# Reading a tryptophan-centred site on an ImmA/IrrE family metallo-endopeptidase

## The site

A tryptophan on a target helix, with a second one a single turn further along, is the most distinctive feature of this site. Around the pair lie a phenylalanine, several arginines and a strip of exposed backbone, so a binder meets greasy, charged and polar surface within a short distance. The target is an ImmA/IrrE family metallo-endopeptidase from Verrucomicrobiota, and the sequence may be one domain of it. The binder is a 77-residue minibinder.

Target sequence: MVTLDKSYVSPVPTNWTQQSVQDFAETTAAKLGYQPGGDIEHVVRLLGGMVTDEHWDSPSATGYIEVRDSRDFTINLSPLASGTRRRFTTAHELGHYILHTHMGKLHPVRITREGSNRLEWEANWFAAGFLMPTAEFKRLVKEGRNDAELAFHFDVSMSAVEIRRTVLG

Starting binder sequence: MTSEEIIEGLRKAASEWAKASPKNQDAMVDVLDAVNEKFKDNPEVREALDAINPYWLSLKETSEKLNELADAVEAAL

Predicted structure:
Amino acid sequence: MVTLDKSYVSPVPTNWTQQSVQDFAETTAAKLGYQPGGDIEHVVRLLGGMVTDEHWDSPSATGYIEVRDSRDFTINLSPLASGTRRRFTTAHELGHYILHTHMGKLHPVRITREGSNRLEWEANWFAAGFLMPTAEFKRLVKEGRNDAELAFHFDVSMSAVEIRRTVLG
Amino acid sequence: MTSEEIIEGLRKAASEWAKASPKNQDAMVDVLDAVNEKFKDNPEVREALDAINPYWLSLKETSEKLNELADAVEAAL
């Protein structure tokens, strides 16, 4: 497919604190009915989007989002992404849809990952809060669960658990 | 943010990353944003910056990558 018009609007970061983004993401996940370890692609479909895999090698790509209109967006994932990476990347791209395009009110938008900029960090923070809600995380820690058990429960990487633990104290 | 302040901020973030409190993480993101603004066209700095992905690296690995970024910024001066 050849795209002849590239008049994409550039979204801007919220500039909210990490805590504010993660609290918002946690509330949003609850409102959307997402449960820890659950079917995140179902959440994408509830919002009108779809998830698709790329077929050819792109060494820098783990995912990107294209928003064409409210409730009309595609999250494109690297075919090399699976398991916990796929889950986190999907939540990251949902963060762009929800935070940075305001559920598609800002369109057309295409966001690809390029370096460590504020927009990408906010999407990471959104993904962390969305996937690992505070009450459940703290409950499992109080029960004596280690990082591997937490990673299994939330279906995220051990590194994501490590960071979430530092944030939640 | 000056180049000197950026390097100092990166070294500080690297030394404190094992106690990556929300405040320390916010400070690190601010410094990384400044690197992106000032050095994004430098390929060695860009590569070092892109290697910093704390959700996929251990805390120790993240600290190491922050120091490598600081080295790349120093070399670009």

Structures and outcomes alike come from a computational model that scores predicted interfaces; nothing here is measured, and whether any of these designs binds is unknown.

The tryptophans are the target's W121 and W125. In the starting design, binder helix 2 lies across them with M28, V29 and L32, while D30 and D33 engage the target's R118. The loop before helix 4 adds P54 against W121 and I163, Y55 among F88, N124, A128, A160 and I163, and W56 over R85 and F88. At the other end, A20, P22 and Q25 meet T166, V167 and Q18.

## The loop before helix 4 and the tryptophan face

The first candidate carries N53L. N53 sits in the loop before helix 4 and only grazes the target's R85. The mutation ranks far lower, and the model no longer places the binder with confidence. With no reliable contacts to read, the cause stays open. The starting design remains the running best.

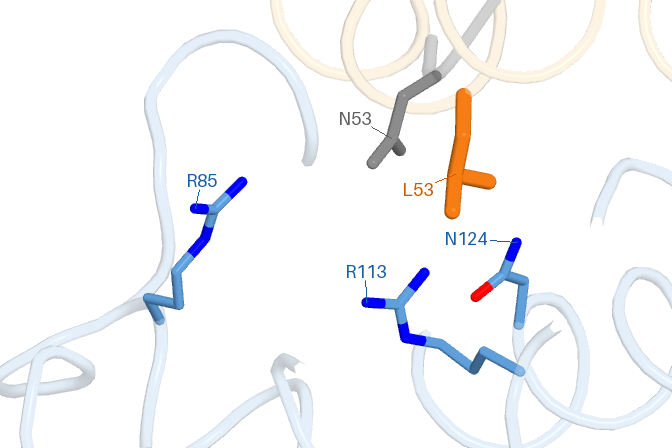
N53L, with the old side chain gray, the new one orange and target residues R85, R113 and N124 blue; the variant is laid onto the earlier design's pose. Only one of the repeated predictions is pictured each time, with dashes for its possible hydrogen bonds; the discussion ignores those that don't recur across predictions.

V29D changes a helix 2 residue whose valine rests on W121 and W125. It is predicted to be severely damaging, and again no trustworthy placement survives. A likely reason is that aspartate puts a negative charge where a greasy side chain met two aromatic rings. The running best is unchanged.

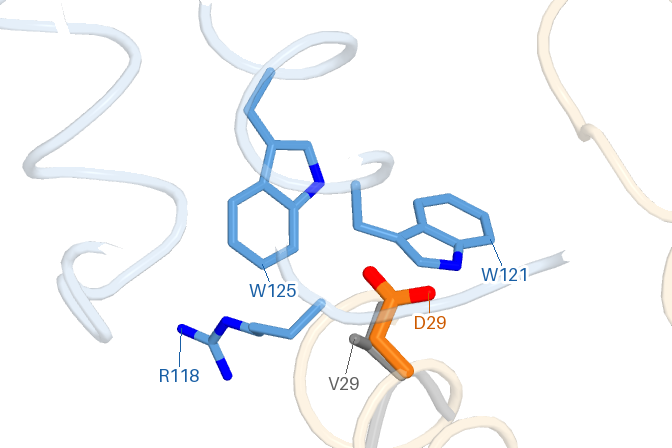
V29D beside target residues R118, W121 and W125, with the variant laid onto the earlier design's pose.

P54E replaces a loop proline that sits against W121 and I163. This candidate scores below the running best, which stands. E54 forms a salt bridge with the target's R113 instead, and L32 shifts from W121 to N117. Q25 and N53 gain hydrogen bonds to W125 and N117, but the backbone bonds from A20 to T166 and from Y55 to S157 disappear. The new charge pair probably does not repay the lost nonpolar contact.

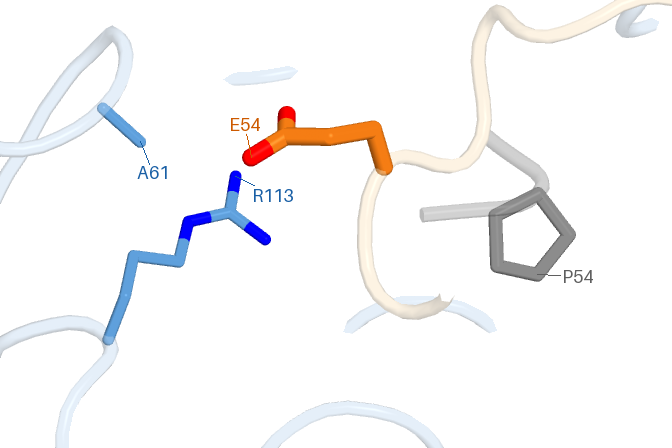
P54E near target residues A61 and R113, with the old binder laid onto the new pose.

N53L + L59F pairs the loop mutation with one on helix 4. N53 still only grazes R85, while L59 gives a backbone hydrogen bond to E162. Together they rank higher and become the running best. L53 now lies against R113, and F59 covers E162 and I163; Q25 trades its hydrogen bond to Q18 for one to W125. Since N53L alone fares far worse, L59F evidently helps when leucine is at 53, perhaps through its larger nonpolar surface. Its effect beside N53 is untested.

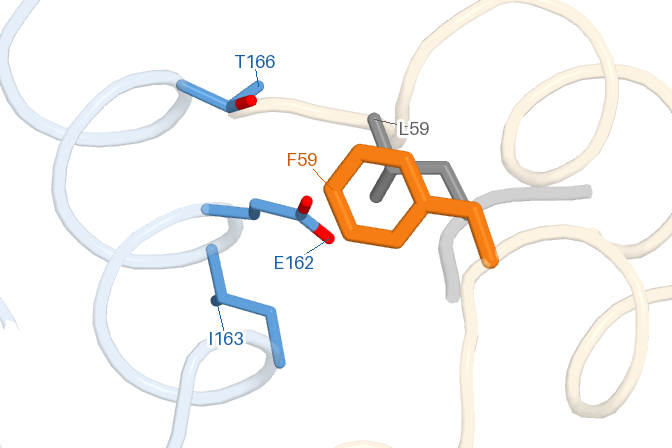
L59F on helix 4, with target residues E162, I163 and T166.

## The first loop and the start of helix 2

A20G is made in the loop leading into helix 2, where A20 now has only a slight contact with T166. The mutation is predicted to improve binding, and this candidate is carried forward. G20 itself has no lasting contact with the target. Its neighbours do: S21 hydrogen-bonds to T166, and the K23 side chain does so to the backbone of V167. Glycine's small size and flexibility may let the loop settle this way.

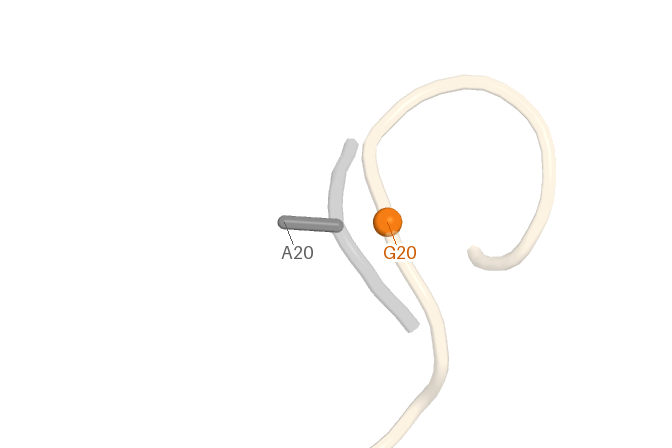
A20G in the first loop, where no target residue is close enough to be drawn.

D26E lengthens an acidic side chain at the start of helix 2. D26 touches T17, hydrogen-bonds to the backbone of Q18 and forms a salt bridge with R118. The longer residue is predicted to be advantageous, and the design containing it becomes the running best. E26 keeps the Q18 backbone bond and reaches over T17, Q18 and W125, though its salt bridge with R118 goes, as does D30's. W56 also gains a hydrogen bond to T89. The added reach toward W125 may outweigh the lost charge pairs.

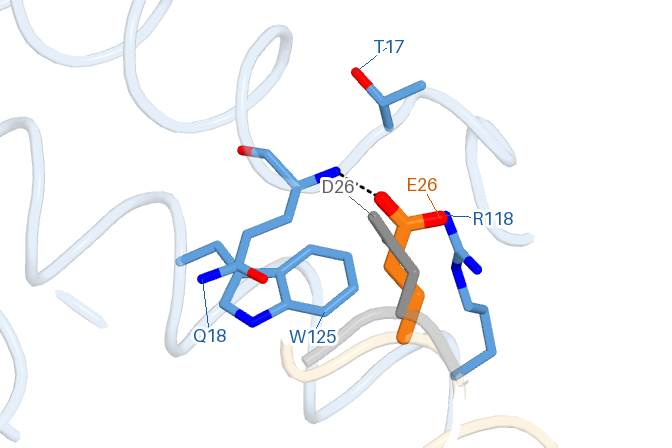
D26E with target residues T17, Q18, R118 and W125.

## From helix 3 to the aromatic pocket

I52L swaps one greasy side chain for another of equal size in the loop after helix 3. I52 makes only light contact with W121. The candidate scores level with the running best, which is kept. L52 brushes S116 instead, Q25 moves onto W121 and L32 onto S116, while K23 loses its bond to the V167 backbone. Such a small change in shape at a lightly used position plausibly matters little.

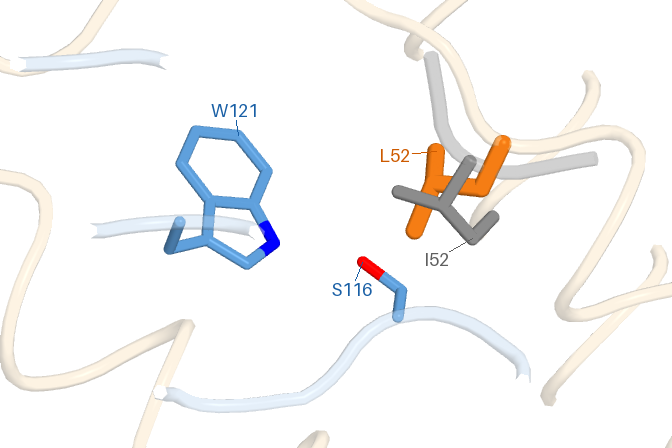
I52L with target residues S116 and W121.

V29E + L53Q changes the helix 2 valine, which covers R118, W121 and W125, together with L53, which lightly touches T62 and R113. The pair is predicted to bind more weakly, and the running best holds. E29 keeps its three neighbours and adds a side-chain bond to the R118 backbone; Q53 merely brushes R113. Elsewhere, S21 leaves I163, K23 loses its V167 backbone bond, and W56 gives up T89 while gaining contact with T84 and S157. The pair cannot be split, but a charge beside the tryptophans is a plausible burden.

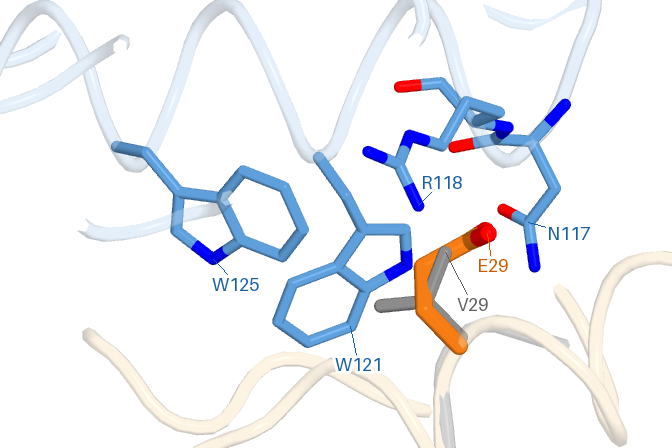
V29E with target residues N117, R118, W121 and W125.

W56L removes the aromatic ring that lies over R85, F88 and T89 and hydrogen-bonds to T89. It ranks far lower, with the confident placement gone, so the running best is retained. Leucine is smaller and cannot make tryptophan's side-chain hydrogen bond, which may explain the loss.

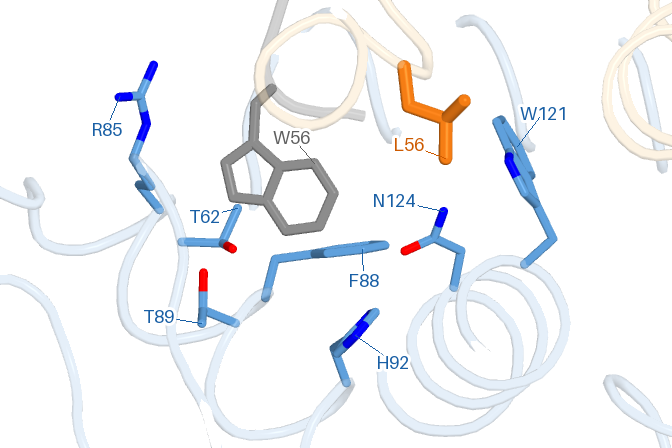
W56L with target residues T62, R85, F88, T89, H92, W121 and N124, the variant laid onto the earlier design's pose.

D50N neutralizes a residue on helix 3 that has slight contact with R113. It is predicted to be tolerated, without gain, and is not carried forward. N50 makes a side-chain hydrogen bond to the backbone of G115, yet the score hardly moves. The contacts do not say why that bond adds so little.

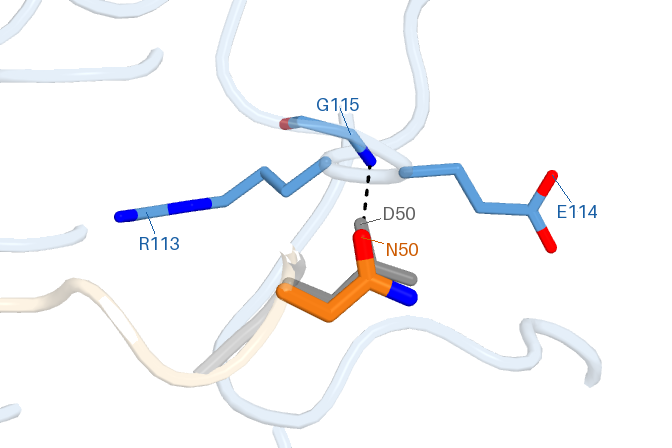
D50N with target residues R113, E114 and G115.

## Helix 4, the first loop and the pocket again

F59R exchanges the phenylalanine against E162 and I163 for a positive charge. The outcome is essentially neutral, and the running best keeps F59. R59 forms a salt bridge with E162, which probably compensates for the lost nonpolar contact.

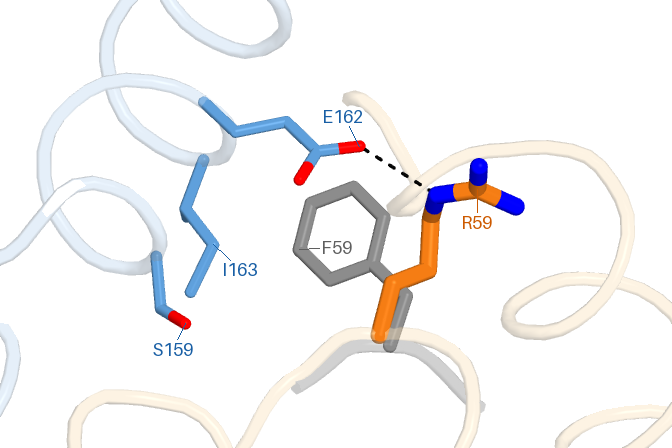
F59R with target residues S159, E162 and I163.

K23Y alters the first-loop lysine that lies along V167 and hydrogen-bonds to its backbone. This candidate is predicted to impair binding and is set aside. Y23 turns to T166, where P22 joins it; Q25 and N36 gain hydrogen bonds to Q18 and the S116 backbone. Against that, S21 loses both I163 and T166, and W56 loses its bond to T89. Tyrosine's bulk may disturb the loop's arrangement.

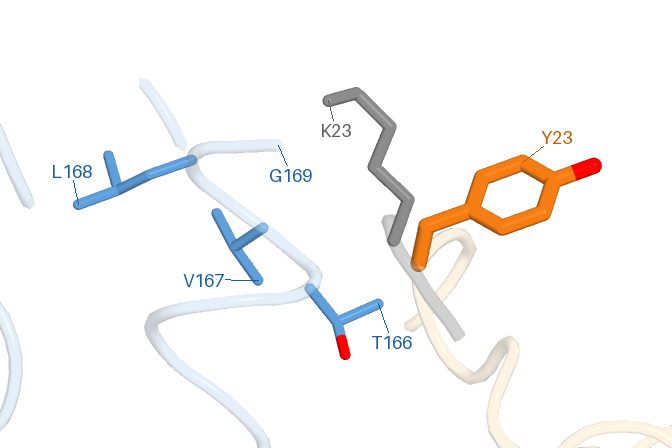
K23Y with target residues T166, V167, L168 and G169.

E26V takes away the charge from the residue that touches T17, Q18 and W125 and bonds to the Q18 backbone. It scores about the same as the running best, which stays. V26 retains only W125, Q25 comes onto W121, and both K23's backbone bond to V167 and V29's contact with W125 are lost. Nonpolar contact with W125 may be what both residues offer.

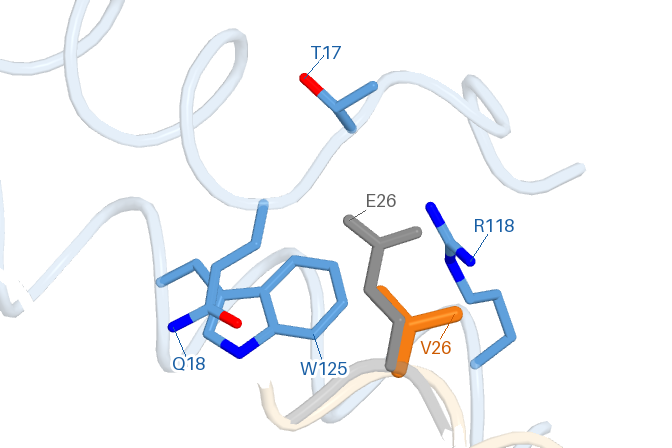
E26V with target residues T17, Q18, R118 and W125.

K23F + Y55D combines the lysine position with the loop tyrosine set among F88, N124, A128, A160 and I163, whose backbone also bonds to S157. The pair ranks far below the running best, which is unchanged. F23 finds no stable partner, and D55 keeps only F88. P22 meets T166, while Q25 and N36 make side-chain bonds to Q18 and the S116 backbone; S21 loses I163 and T166, and Q25 its backbone bond to Q18. Replacing an aromatic ring with a small charged group probably hurts, though the shares of the two mutations remain unknown.

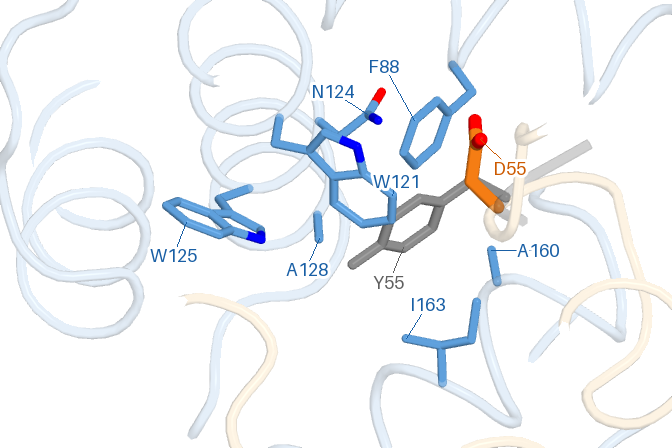
Y55D with target residues F88, W121, N124, W125, A128, A160 and I163.

## The outer positions of helices 4 and 3

S63A is on helix 4, at a serine without lasting target contact. The candidate ranks level with the running best and replaces nothing. A63 makes no lasting contact either, which fits the flat result.

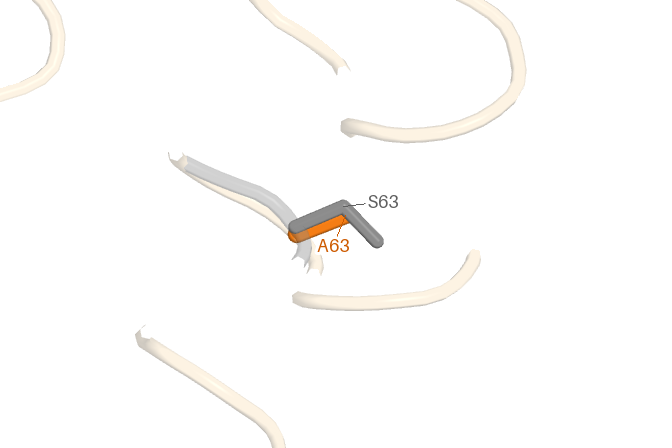
S63A on helix 4, where no target residue is close enough to be drawn.

D50S returns to helix 3, where D50 slightly touches R113. It too is predicted to be tolerated, with no change to the running best. S50 keeps only that faint contact, so this position probably carries little of the interface.

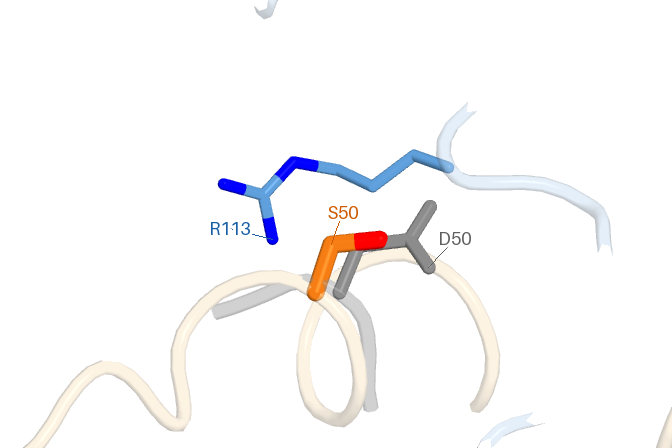
D50S with target residue R113.

## What this target wants from a binder

The overall best is the starting design with A20G + D26E + N53L + L59F, and it ranks far above the start with a confident predicted interface.

Final binder sequence: MTSEEIIEGLRKAASEWAKGSPKNQEAMVDVLDAVNEKFKDNPEVREALDAILPYWLSFKETSEKLNELADAVEAAL

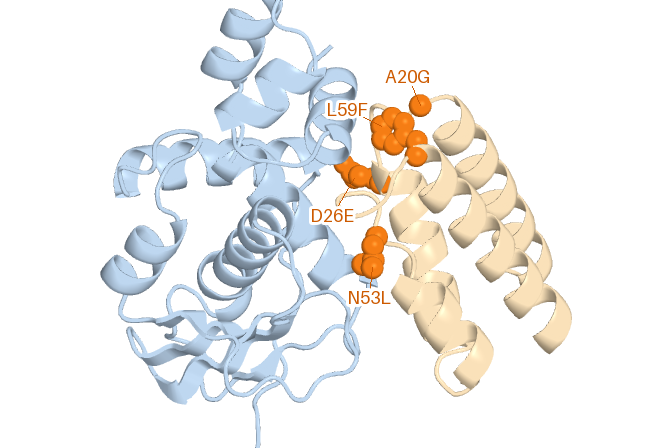
The whole final complex, with the target pale blue, the binder pale orange and the side chains that differ from the start as orange spheres.

The predictions favor a nonpolar face on helix 2 for W121 and W125: keep V29, and avoid acids there, since aspartate alone is severely damaging and glutamate scores lower in a pair. At 26, glutamate and valine rank alike and glutamate ranks above aspartate, so reach toward W125 seems to count for more than charge.

The loop before helix 4 wants P54 against W121 and the large aromatic W56 over R85, F88 and T89. Y55 probably matters too, although its only test included K23F. Leucine at 53 is favored only alongside L59F. With that leucine present, position 59 accepts phenylalanine over I163 or arginine paired with E162.

In the first loop, glycine at 20 and lysine at 23 are favored; tyrosine at 23 is not, and phenylalanine there is unresolved. Positions 50, 52 and 63 tolerate the changes tried, which leaves them free for other needs.